Mutating a nanobody against a MerR regulator

The target is a putative MerR transcriptional regulator from Planctomycetota: MTPPTDDLTLDELCQDATRLLQKHGLLDAQTDGRVSDAPDARTVRYYTTMGLVDRPRIVDREARYGWRQVLQVLTIKALQHQGRPLLQIQKLLYGRSEAELESVLRGVTERPQQRRPAVKTVTVREVVLEPGLRLLVEDGFAASDADSLVARFRAAVAALSASNGGSPS

The starting binder is a 118-residue nanobody: EVQLVESGGGLVQPGGSLRLSCTASGMKRYNSDMGWYRQAPGNQRELAATIDSLGFTNYADSVKGRFTISRDKNTVYLQMNSLKPEDTAVYYCHLELYLSLTRSENYWGQGTQVTVSS

A model of the two together, with the target as the first chain:
């Protein structure tokens, strides 16, 4: 009789996701309590742009989200908590139903899984190309033509390594 | 306005089964805990089973293995098998609806009688 509610604002989506992640121990707390990997509006919009979270409905010119998007955000964060990169997460979540997303979440909380499979890989890397110039690679970045990107990066590194002491090995 | 509608109680012989259901109408959000509490005459209301919006469950020791709670968004079910006379009670549907990180609202059904007797 009653249809499911699908009428969350972006802020409400973030609060629902945060509460559930906290309840199930899926957020890393900082020792000083400041930085958290809790989902915020920027992060959810980024996930939407990458196709990891379904686009919201637009109702009276406002974005509206539903339970499916909550599950998508939860599942992304749970898998990141286990140390999986976003590209891998994208493949795992494509086309999954709500029931399948719930199953993934249950598996993360019930089965002892290495949250860090030997390497604590940060989700964002910053590369200093030269003094005053840095390359920031966002988590989940995947070039459509990786060979071309690597070739361009190698050329840049070679140009920066004009001295013999800078030779990569 | 949130309202809880319960059904499924009744009289059953020991060893029998009943299935309770409860639907929450008027919910704006699904982030909530739903469950069943029970109260026998002269006793305090006690938890029987809970289930959250992700399907994680918790059971009182006295019902583990005999009761199964399940949930389909805003409707919660309690399958009660191998019923014993000590399960005789009024069963209340409970909803704790989370409105924010720090606020929640609690709702109770009117209760449905379960009687286990020869």
């Amino acid at each position: 009789m009653t249809p499911p509610t699908d009428d969350l604002t972006l802020d409400e989506l973030c609060q629902d996701a945060t509460r559930l992640l906290q309840k199930h121990g899926l957020l890393d707390a900082q020792t000083d309590g400041r930085v958290s990997d809790a989902p915020d509006a920027r992060t959810v919009r980024y996930y939407t742009t990458m196709g990891l979270v379904d686009r919201p409905r637009i109702v009276d010119r406002e974005a509206r989200y539903g339970w499916r998007q909550v599950l998508q955000v939860l599942t992304i964060k749970a898998l990141q908590h286990q140390g999986r990169p976003l590209l891998q997460i994208q493949k795992l979540l494509y086309g999954r139903s709500e029931a399948e997303l719930e199953s993934v979440l249950r598996g993360v909380t019930e089965r002892p899984q290495q949250r860090r499979p030997a390497v604590k890989t940060v989700t964002v890397r910053e590369v200093v190309l030269e003094p005053g110039l840095r390359l920031l690679v966002e988590d989940g970045f995947a070039a459509s033509d990786a060979d071309s990107l690597v070739a361009r990066f190698r050329a840049a590194v070679a140009a920066l390594s004009a001295s013999n002491g800078g030779s990569p090995s | 306005e949130v309202q809880l509608v319960e059904s499924g109680g009744g009289l059953v012989q020991p060893g029998g089964s009943l299935r309770l259901s409860c639907t929450a109408s008027g919910m704006k959000r699904y982030n909530s805990d739903m469950g069943w509490y029970r109260q026998a005459p002269g006793n305090q209301r006690e938890l029987a089973a809970t289930i959250d919006s992700l399907g994680f469950t918790n059971y009182a020791d006295s019902v583990k293995g005999r009761f199964t709670i399940s949930r389909d968004k805003n409707t919660v079910y309690l399958q009660m098998n191998s019923l014993k006379p000590e399960d005789t009670a009024v069963y209340y549907c409970h909803l704790e609806l989370y409105l924010s990180l720090t606020r929640s609202e609690n709702y109770w059904g009117q209760g449905t009688q379960v009687t286990v007797s020869s």

The site is mostly helical. Target Leu20, Trp67 and Leu74 form a hydrophobic patch, accompanied by acidic Glu12, Asp16 and Glu98 and basic Arg19 and Lys23. All structures and binding outcomes here are computed predictions, not measurements.

Residues belong to the binder unless marked as the target's, and numbering is sequential rather than by an antibody scheme. Each trial mutates the parent sequence, meaning the best design so far.

At the start, Ser53 in CDR2 touches target Trp67, Tyr98 in CDR3 lies against target Arg19, and Thr57 has no steady partner. Would Ser53Val + Thr57Ala + Tyr98Phe make the binder better? Probably, yes, and this becomes the parent sequence. Val53 reaches target Leu20 as well as Trp67, while Phe98 keeps its contact without the hydroxyl. Better coverage of the hydrophobic patch may outweigh lost contacts with target Arg106 and Thr109, though no mutation is tested alone.

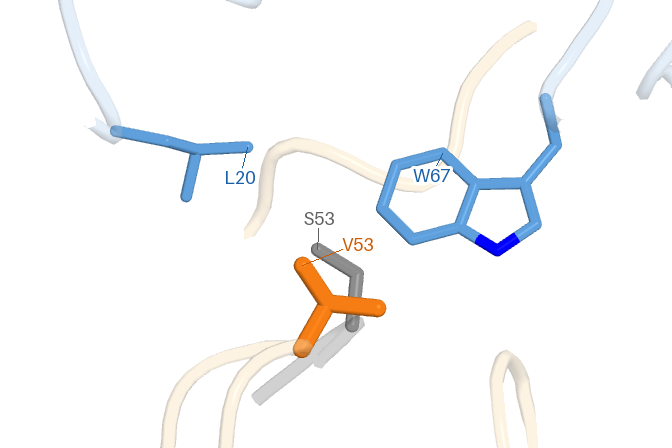
Ser53Val beside target Leu20 and Trp67, with the old side chain gray, the new one orange and target residues blue. Throughout, dashed lines are the polar contacts of just the one model drawn; some don't hold up in repeat predictions, and the text doesn't count them.

Tyr30 touches target Thr5 and Trp67, Asp52 and Phe56 meet target Lys23 and His24, and Phe98 meets target Arg19. Does Tyr30Arg + Asp52Ser + Phe56Gly + Phe98Leu send predicted binding up, down or nowhere? Far down. The pose shifts, and although Arg30 pairs with target Glu98 and Glu102, losing the Asp52 salt bridge and the Phe56 ring probably costs more.

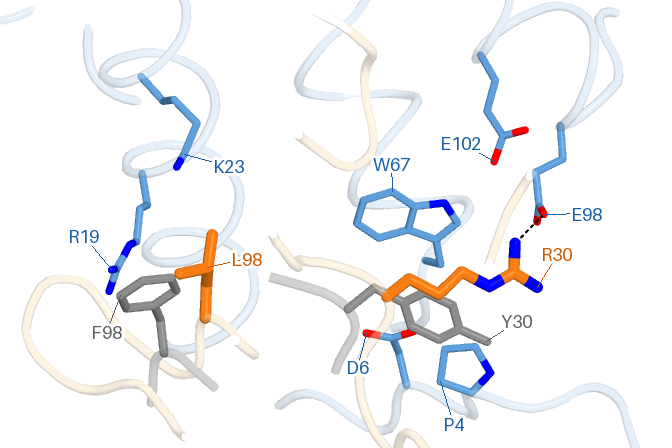
Tyr30Arg and Phe98Leu with target Arg19, Trp67, Glu98 and Glu102.

Arg29 forms salt bridges with target Glu12 and Asp16, Leu54 covers the hydrophobic patch, and Phe56 leans on target Lys23 and His24. Is Arg29Leu + Leu54Thr + Phe56Tyr at least as good as the parent sequence? No, it is predicted to fall far short. No reliable pose emerges, so lost charge pairing and poorer packing are only plausible causes.

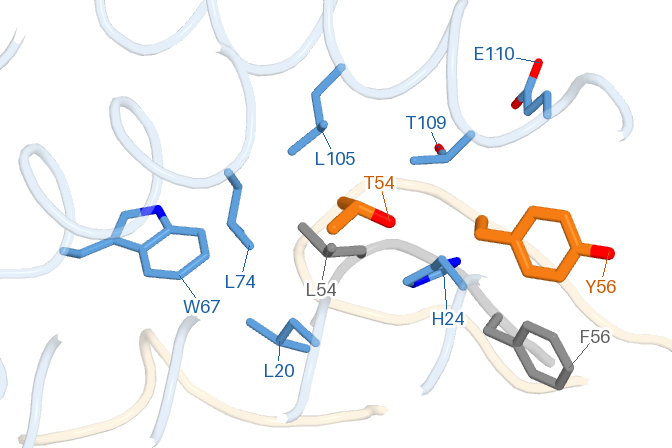
Leu54Thr and Phe56Tyr with target Leu20, His24, Trp67 and Thr109.

Gly26 grazes target Met1, Leu54 sits on the patch, and Leu101 rests on target Thr18 and Arg19. Would Gly26Asp + Leu54Thr + Leu101Val bind less well than the parent sequence? Yes, much less well in the prediction. The binder cannot be placed with confidence, perhaps because both leucines give way to shorter side chains.

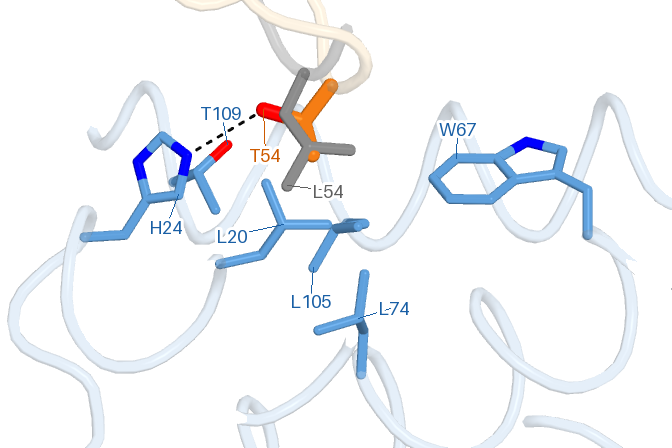
Leu54Thr with target Leu20, His24, Trp67 and Leu74.

Gly26Ala + Tyr30Trp + Leu54Tyr + Ser100Asn changes two neighbors of target Trp67, Tyr30 and Leu54, and two peripheral residues. Where does it stand against the parent sequence? Far behind in predicted binding, with no dependable pose. Two larger side chains may crowd the patch.

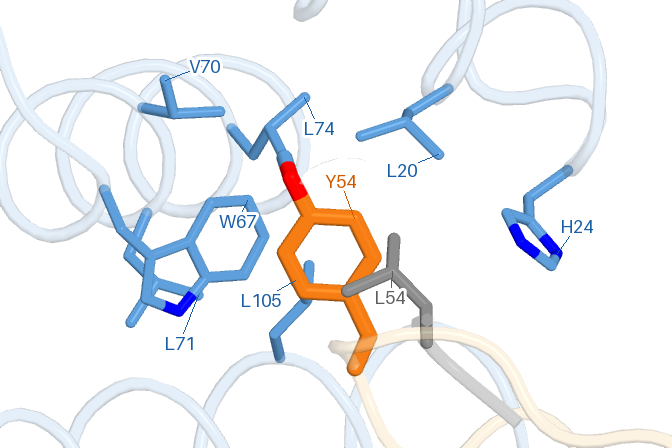
Leu54Tyr with target Leu20, Trp67, Leu71 and Leu74.

Asn31 hydrogen-bonds to target Asp16 and Arg19, Tyr30 meets target Trp67, Phe98 meets target Arg19, and Glu96 has no steady contact. Does Tyr30His + Asn31Asp + Glu96Arg + Phe98Tyr favor or disfavor complex formation? Neither: predicted binding is about the same, and the parent sequence stays. Asp31 gains a salt bridge to target Arg19 but sits near the like charge of target Asp16, and Lys73 loses its bridge to target Glu98. Gains and losses may cancel.

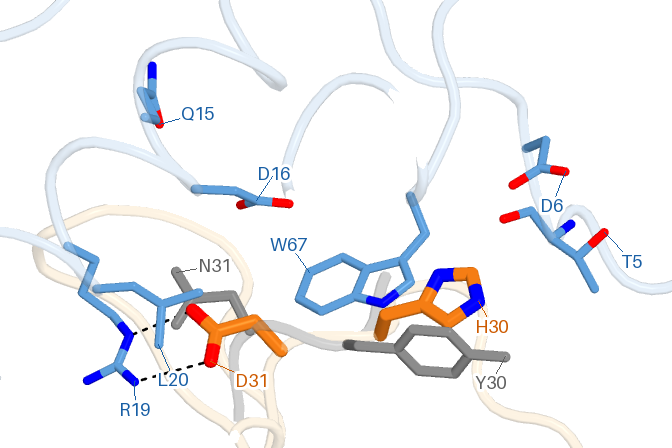
Asn31Asp and Tyr30His with target Asp16, Arg19 and Trp67.

Arg29 pairs with target Glu12 and Asp16, Phe98 lies along target Arg19, and Gly26 and Ser100 only skim the surface. Would Gly26Leu + Arg29Leu + Phe98Asn + Ser100Leu improve the binder? Probably not; it looks far worse. There is no trustworthy pose, but removing salt bridges and an aromatic contact together is a likely cause.

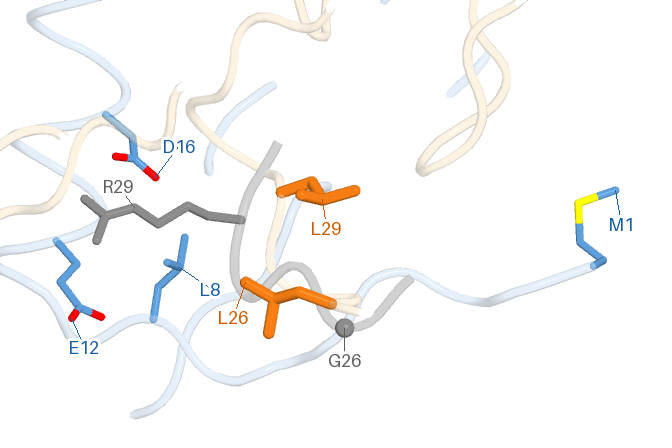
Arg29Leu and Gly26Leu with target Met1, Leu8, Glu12 and Asp16.

Besides its salt bridges, Arg29 touches target Leu8, while Phe56 meets target Lys23 and His24 and Gly26 lies at the edge. Is predicted binding up, down or flat with Gly26Lys + Arg29Tyr + Phe56Met? Down. Met56 keeps both neighbors and Lys26 finds none. Tyr29 retains only target Leu8, which points to the missing positive charge at this position.

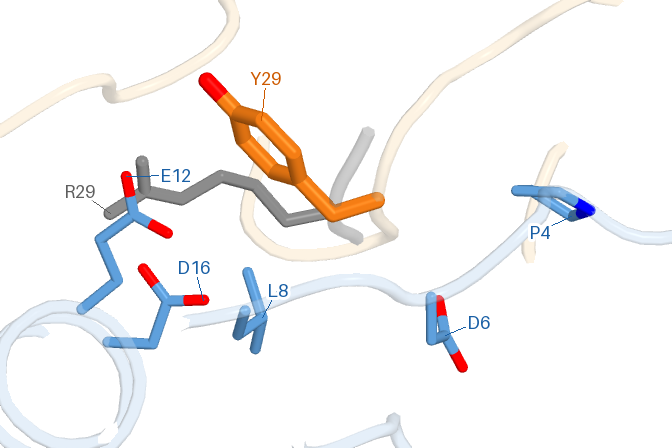
Arg29Tyr with target Leu8, Glu12 and Asp16.

Asp33 pairs with target Lys23, Met27 and Lys28 lie by target Pro4, and Ser100 brushes target Gln15. Does Met27Gly + Lys28Leu + Asp33Lys + Ser100Lys at least match the parent sequence? No, its computed binding falls far short. The pose is uncertain, but Lys33 would be expected to repel the lysine that Asp33 attracts.

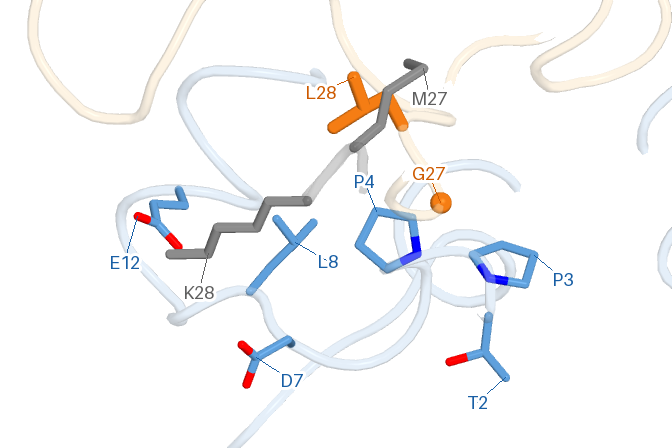
Lys28Leu and Met27Gly overlaid on the parent pose, with target Pro3, Pro4 and Asp7.

Lys28 touches target Pro4, Arg29 holds target Glu12 and Asp16, and Ser100 is peripheral. Would Lys28Val + Arg29Val + Ser100Leu bind less well? Yes, far less well by prediction, with no convincing placement. As with the other Arg29 replacements, the two target acids presumably lose their partner.

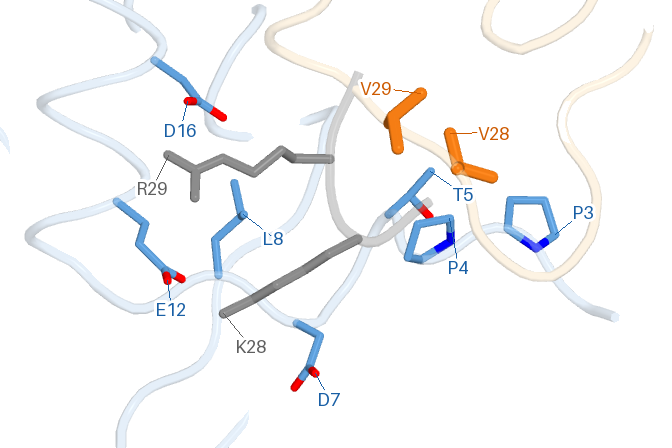
Arg29Val and Lys28Val overlaid on the parent pose, with target Pro4, Glu12 and Asp16.

Tyr30 rests on target Thr5 and Trp67, Asn31 bonds to target Asp16 and Arg19, and Glu96 and Arg103 lack steady contacts. Where does Tyr30Arg + Asn31Asp + Glu96Arg + Arg103Tyr stand? Ahead in predicted binding, so it becomes the parent sequence. Arg30 keeps the packing, adds target Asp6 and takes over from Lys73 in pairing with target Glu98. Asp31 pairs with target Arg19, and CDR2 regains target Arg106 and Thr109. Since Asn31Asp + Glu96Arg also appears in the level trial, Arg30 is an attractive explanation, but positions 98 and 103 differ between those variants too.

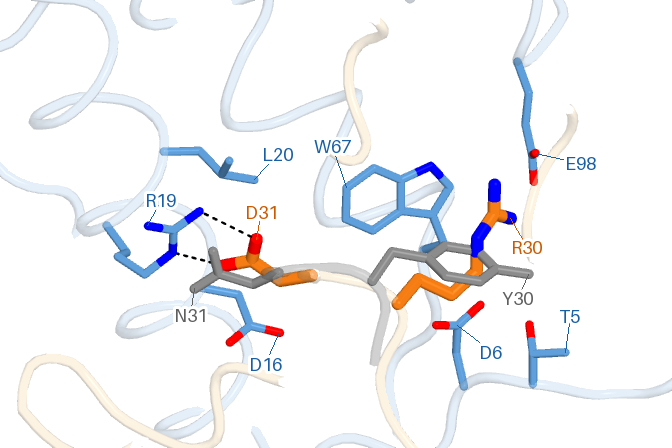
Tyr30Arg and Asn31Asp with target Asp16, Arg19, Trp67 and Glu98.

Asp52 bonds to target Lys23 and His24, Phe56 now contacts target His24, Arg106, Thr109 and Glu110, and Phe98 meets target Arg19. Does Asp52His + Phe56Gln + Phe98Arg favor or disfavor the complex? It strongly disfavors it in the model. His52 loses the salt bridge and hydrogen bond, Gln56 hardly reaches the target, and Arg98 puts a positive charge beside target Arg19. All three could contribute.

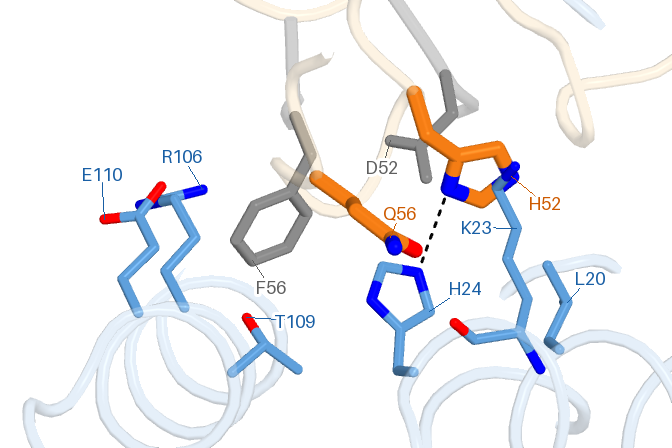
Phe56Gln and Asp52His with target Lys23, His24, Arg106 and Thr109.

Asp33Ser + Phe56His + Phe98Ile + Ser100Thr replaces a partner of target Lys23, the same two phenylalanines and a peripheral serine. Would it make a better binder? Probably not; it looks much worse. Without a reliable pose, the loss of a salt bridge and of hydrophobic ring packing remains a guess at the cause.

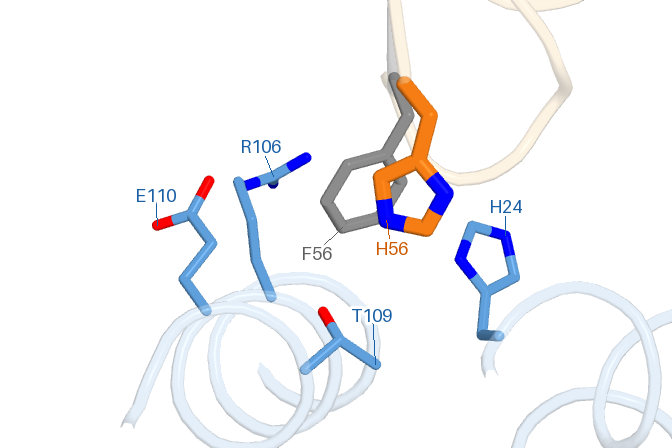
Phe56His overlaid on the parent pose, with target His24, Arg106, Thr109 and Glu110.

Arg30 and Asp31 pair with target Glu98 and Arg19 respectively, Val53 sits on the patch, and Ser32 has no steady contact. Which way does Arg30Tyr + Asp31Asn + Ser32Pro + Val53Ser move predicted binding, if at all? Sharply down. Both salt bridges vanish, and Ser53 misses target Leu20. These three reversions probably undo earlier gains, and proline may also strain the loop.

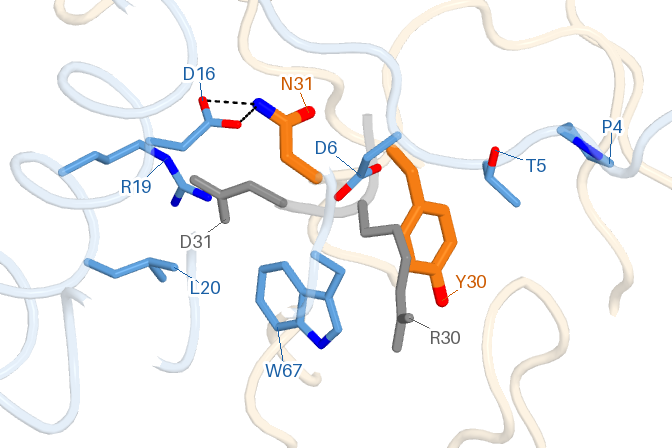
Arg30Tyr and Asp31Asn with target Asp6, Asp16, Arg19 and Trp67.

Arg30His + Asp31Leu + Asn58Ser changes the same charged pair, plus a residue with no steady partner. Does it hold its own against the parent sequence? No, it is predicted to fall far short. The pose shifts, both salt bridges go, and Leu54 leaves target Trp67. Leu31 packs against target Asp16, Arg19 and Leu20, which apparently cannot compensate.

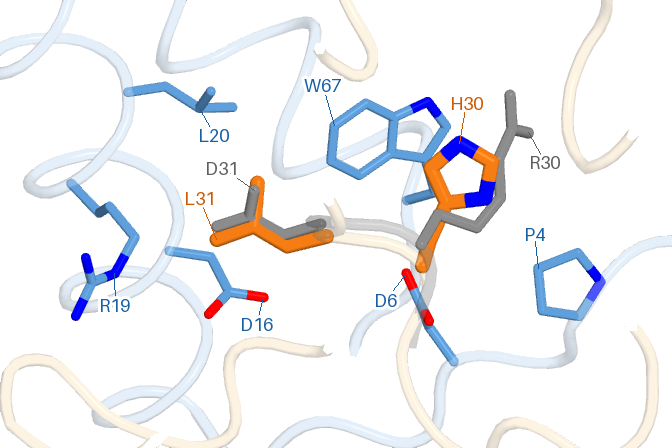
Arg30His and Asp31Leu with target Asp16, Arg19 and Trp67, the parent overlaid on the variant's pose.

Arg30 and Asp31 also pack against target Trp67 and Leu20 respectively, while Leu99 grazes target Gln15. Would Arg30Met + Asp31Gln + Leu99Thr bind less well? Yes, according to the prediction. Met30 and Gln31 preserve the packing but not the salt bridges, suggesting that charge matters here beyond shape.

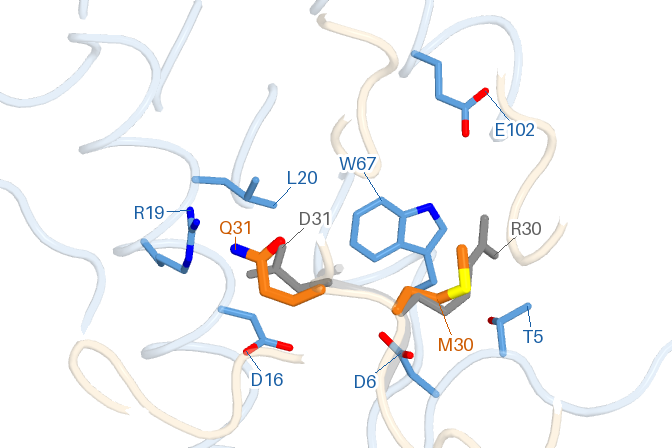
Arg30Met and Asp31Gln with target Asp6, Arg19, Leu20 and Trp67.

Asp31 and Leu101 both contact target Arg19, while Gly55 and Ser100 make only glancing contacts. Where does Asp31Glu + Gly55Ser + Ser100Asn + Leu101Glu stand? Far behind in modelled binding. Glu31 keeps the charge yet loses the salt bridge, perhaps because it is too long, and Glu101 makes no steady contact. Either loss could matter.

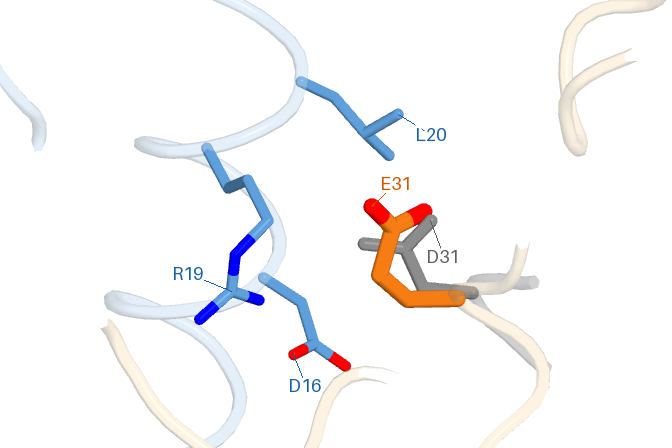
Asp31Glu with target Asp16, Arg19 and Leu20.

The best design overall carries Tyr30Arg + Asn31Asp + Ser53Val + Thr57Ala + Glu96Arg + Tyr98Phe + Arg103Tyr. It is predicted to bind far better than the start, with moderate confidence in its interface.

Its sequence is: EVQLVESGGGLVQPGGSLRLSCTASGMKRRDSDMGWYRQAPGNQRELAATIDVLGFANYADSVKGRFTISRDKNTVYLQMNSLKPEDTAVYYCHLRLFLSLTYSENYWGQGTQVTVSS

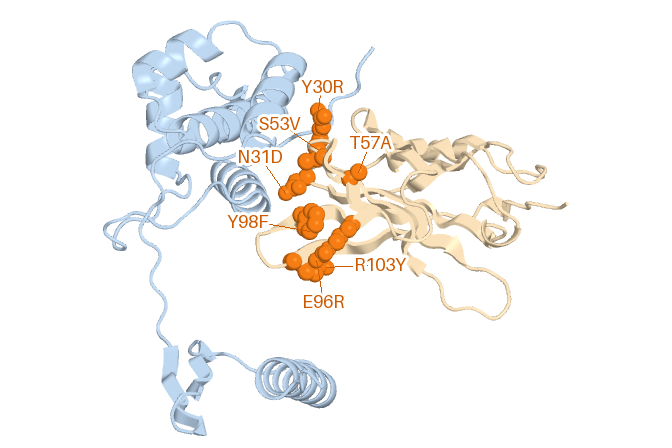
The final complex, with the target pale blue, the binder pale orange and the mutated side chains as orange spheres.

The predictions favor a binder with a hydrophobic center and matched charges around it. In CDR2, aliphatic Val53 and Leu54 cover target Leu20 and Trp67, and aromatic Phe56 lies against target His24, Arg106 and Thr109. In CDR3, Phe98 and Leu101 supply nonpolar packing along target Arg19. The favored charges are Arg29 for target Glu12 and Asp16, Arg30 for target Glu98, Asp31 for target Arg19, and Asp33 and Asp52 for target Lys23.

The predictions argue against removing or reversing those charges, lengthening Asp31, swapping Leu54 for a small polar or bulky aromatic residue, giving up the rings at 56 and 98, or putting an acid at 101. Because the mutations always come in groups, each single-position preference remains an inference.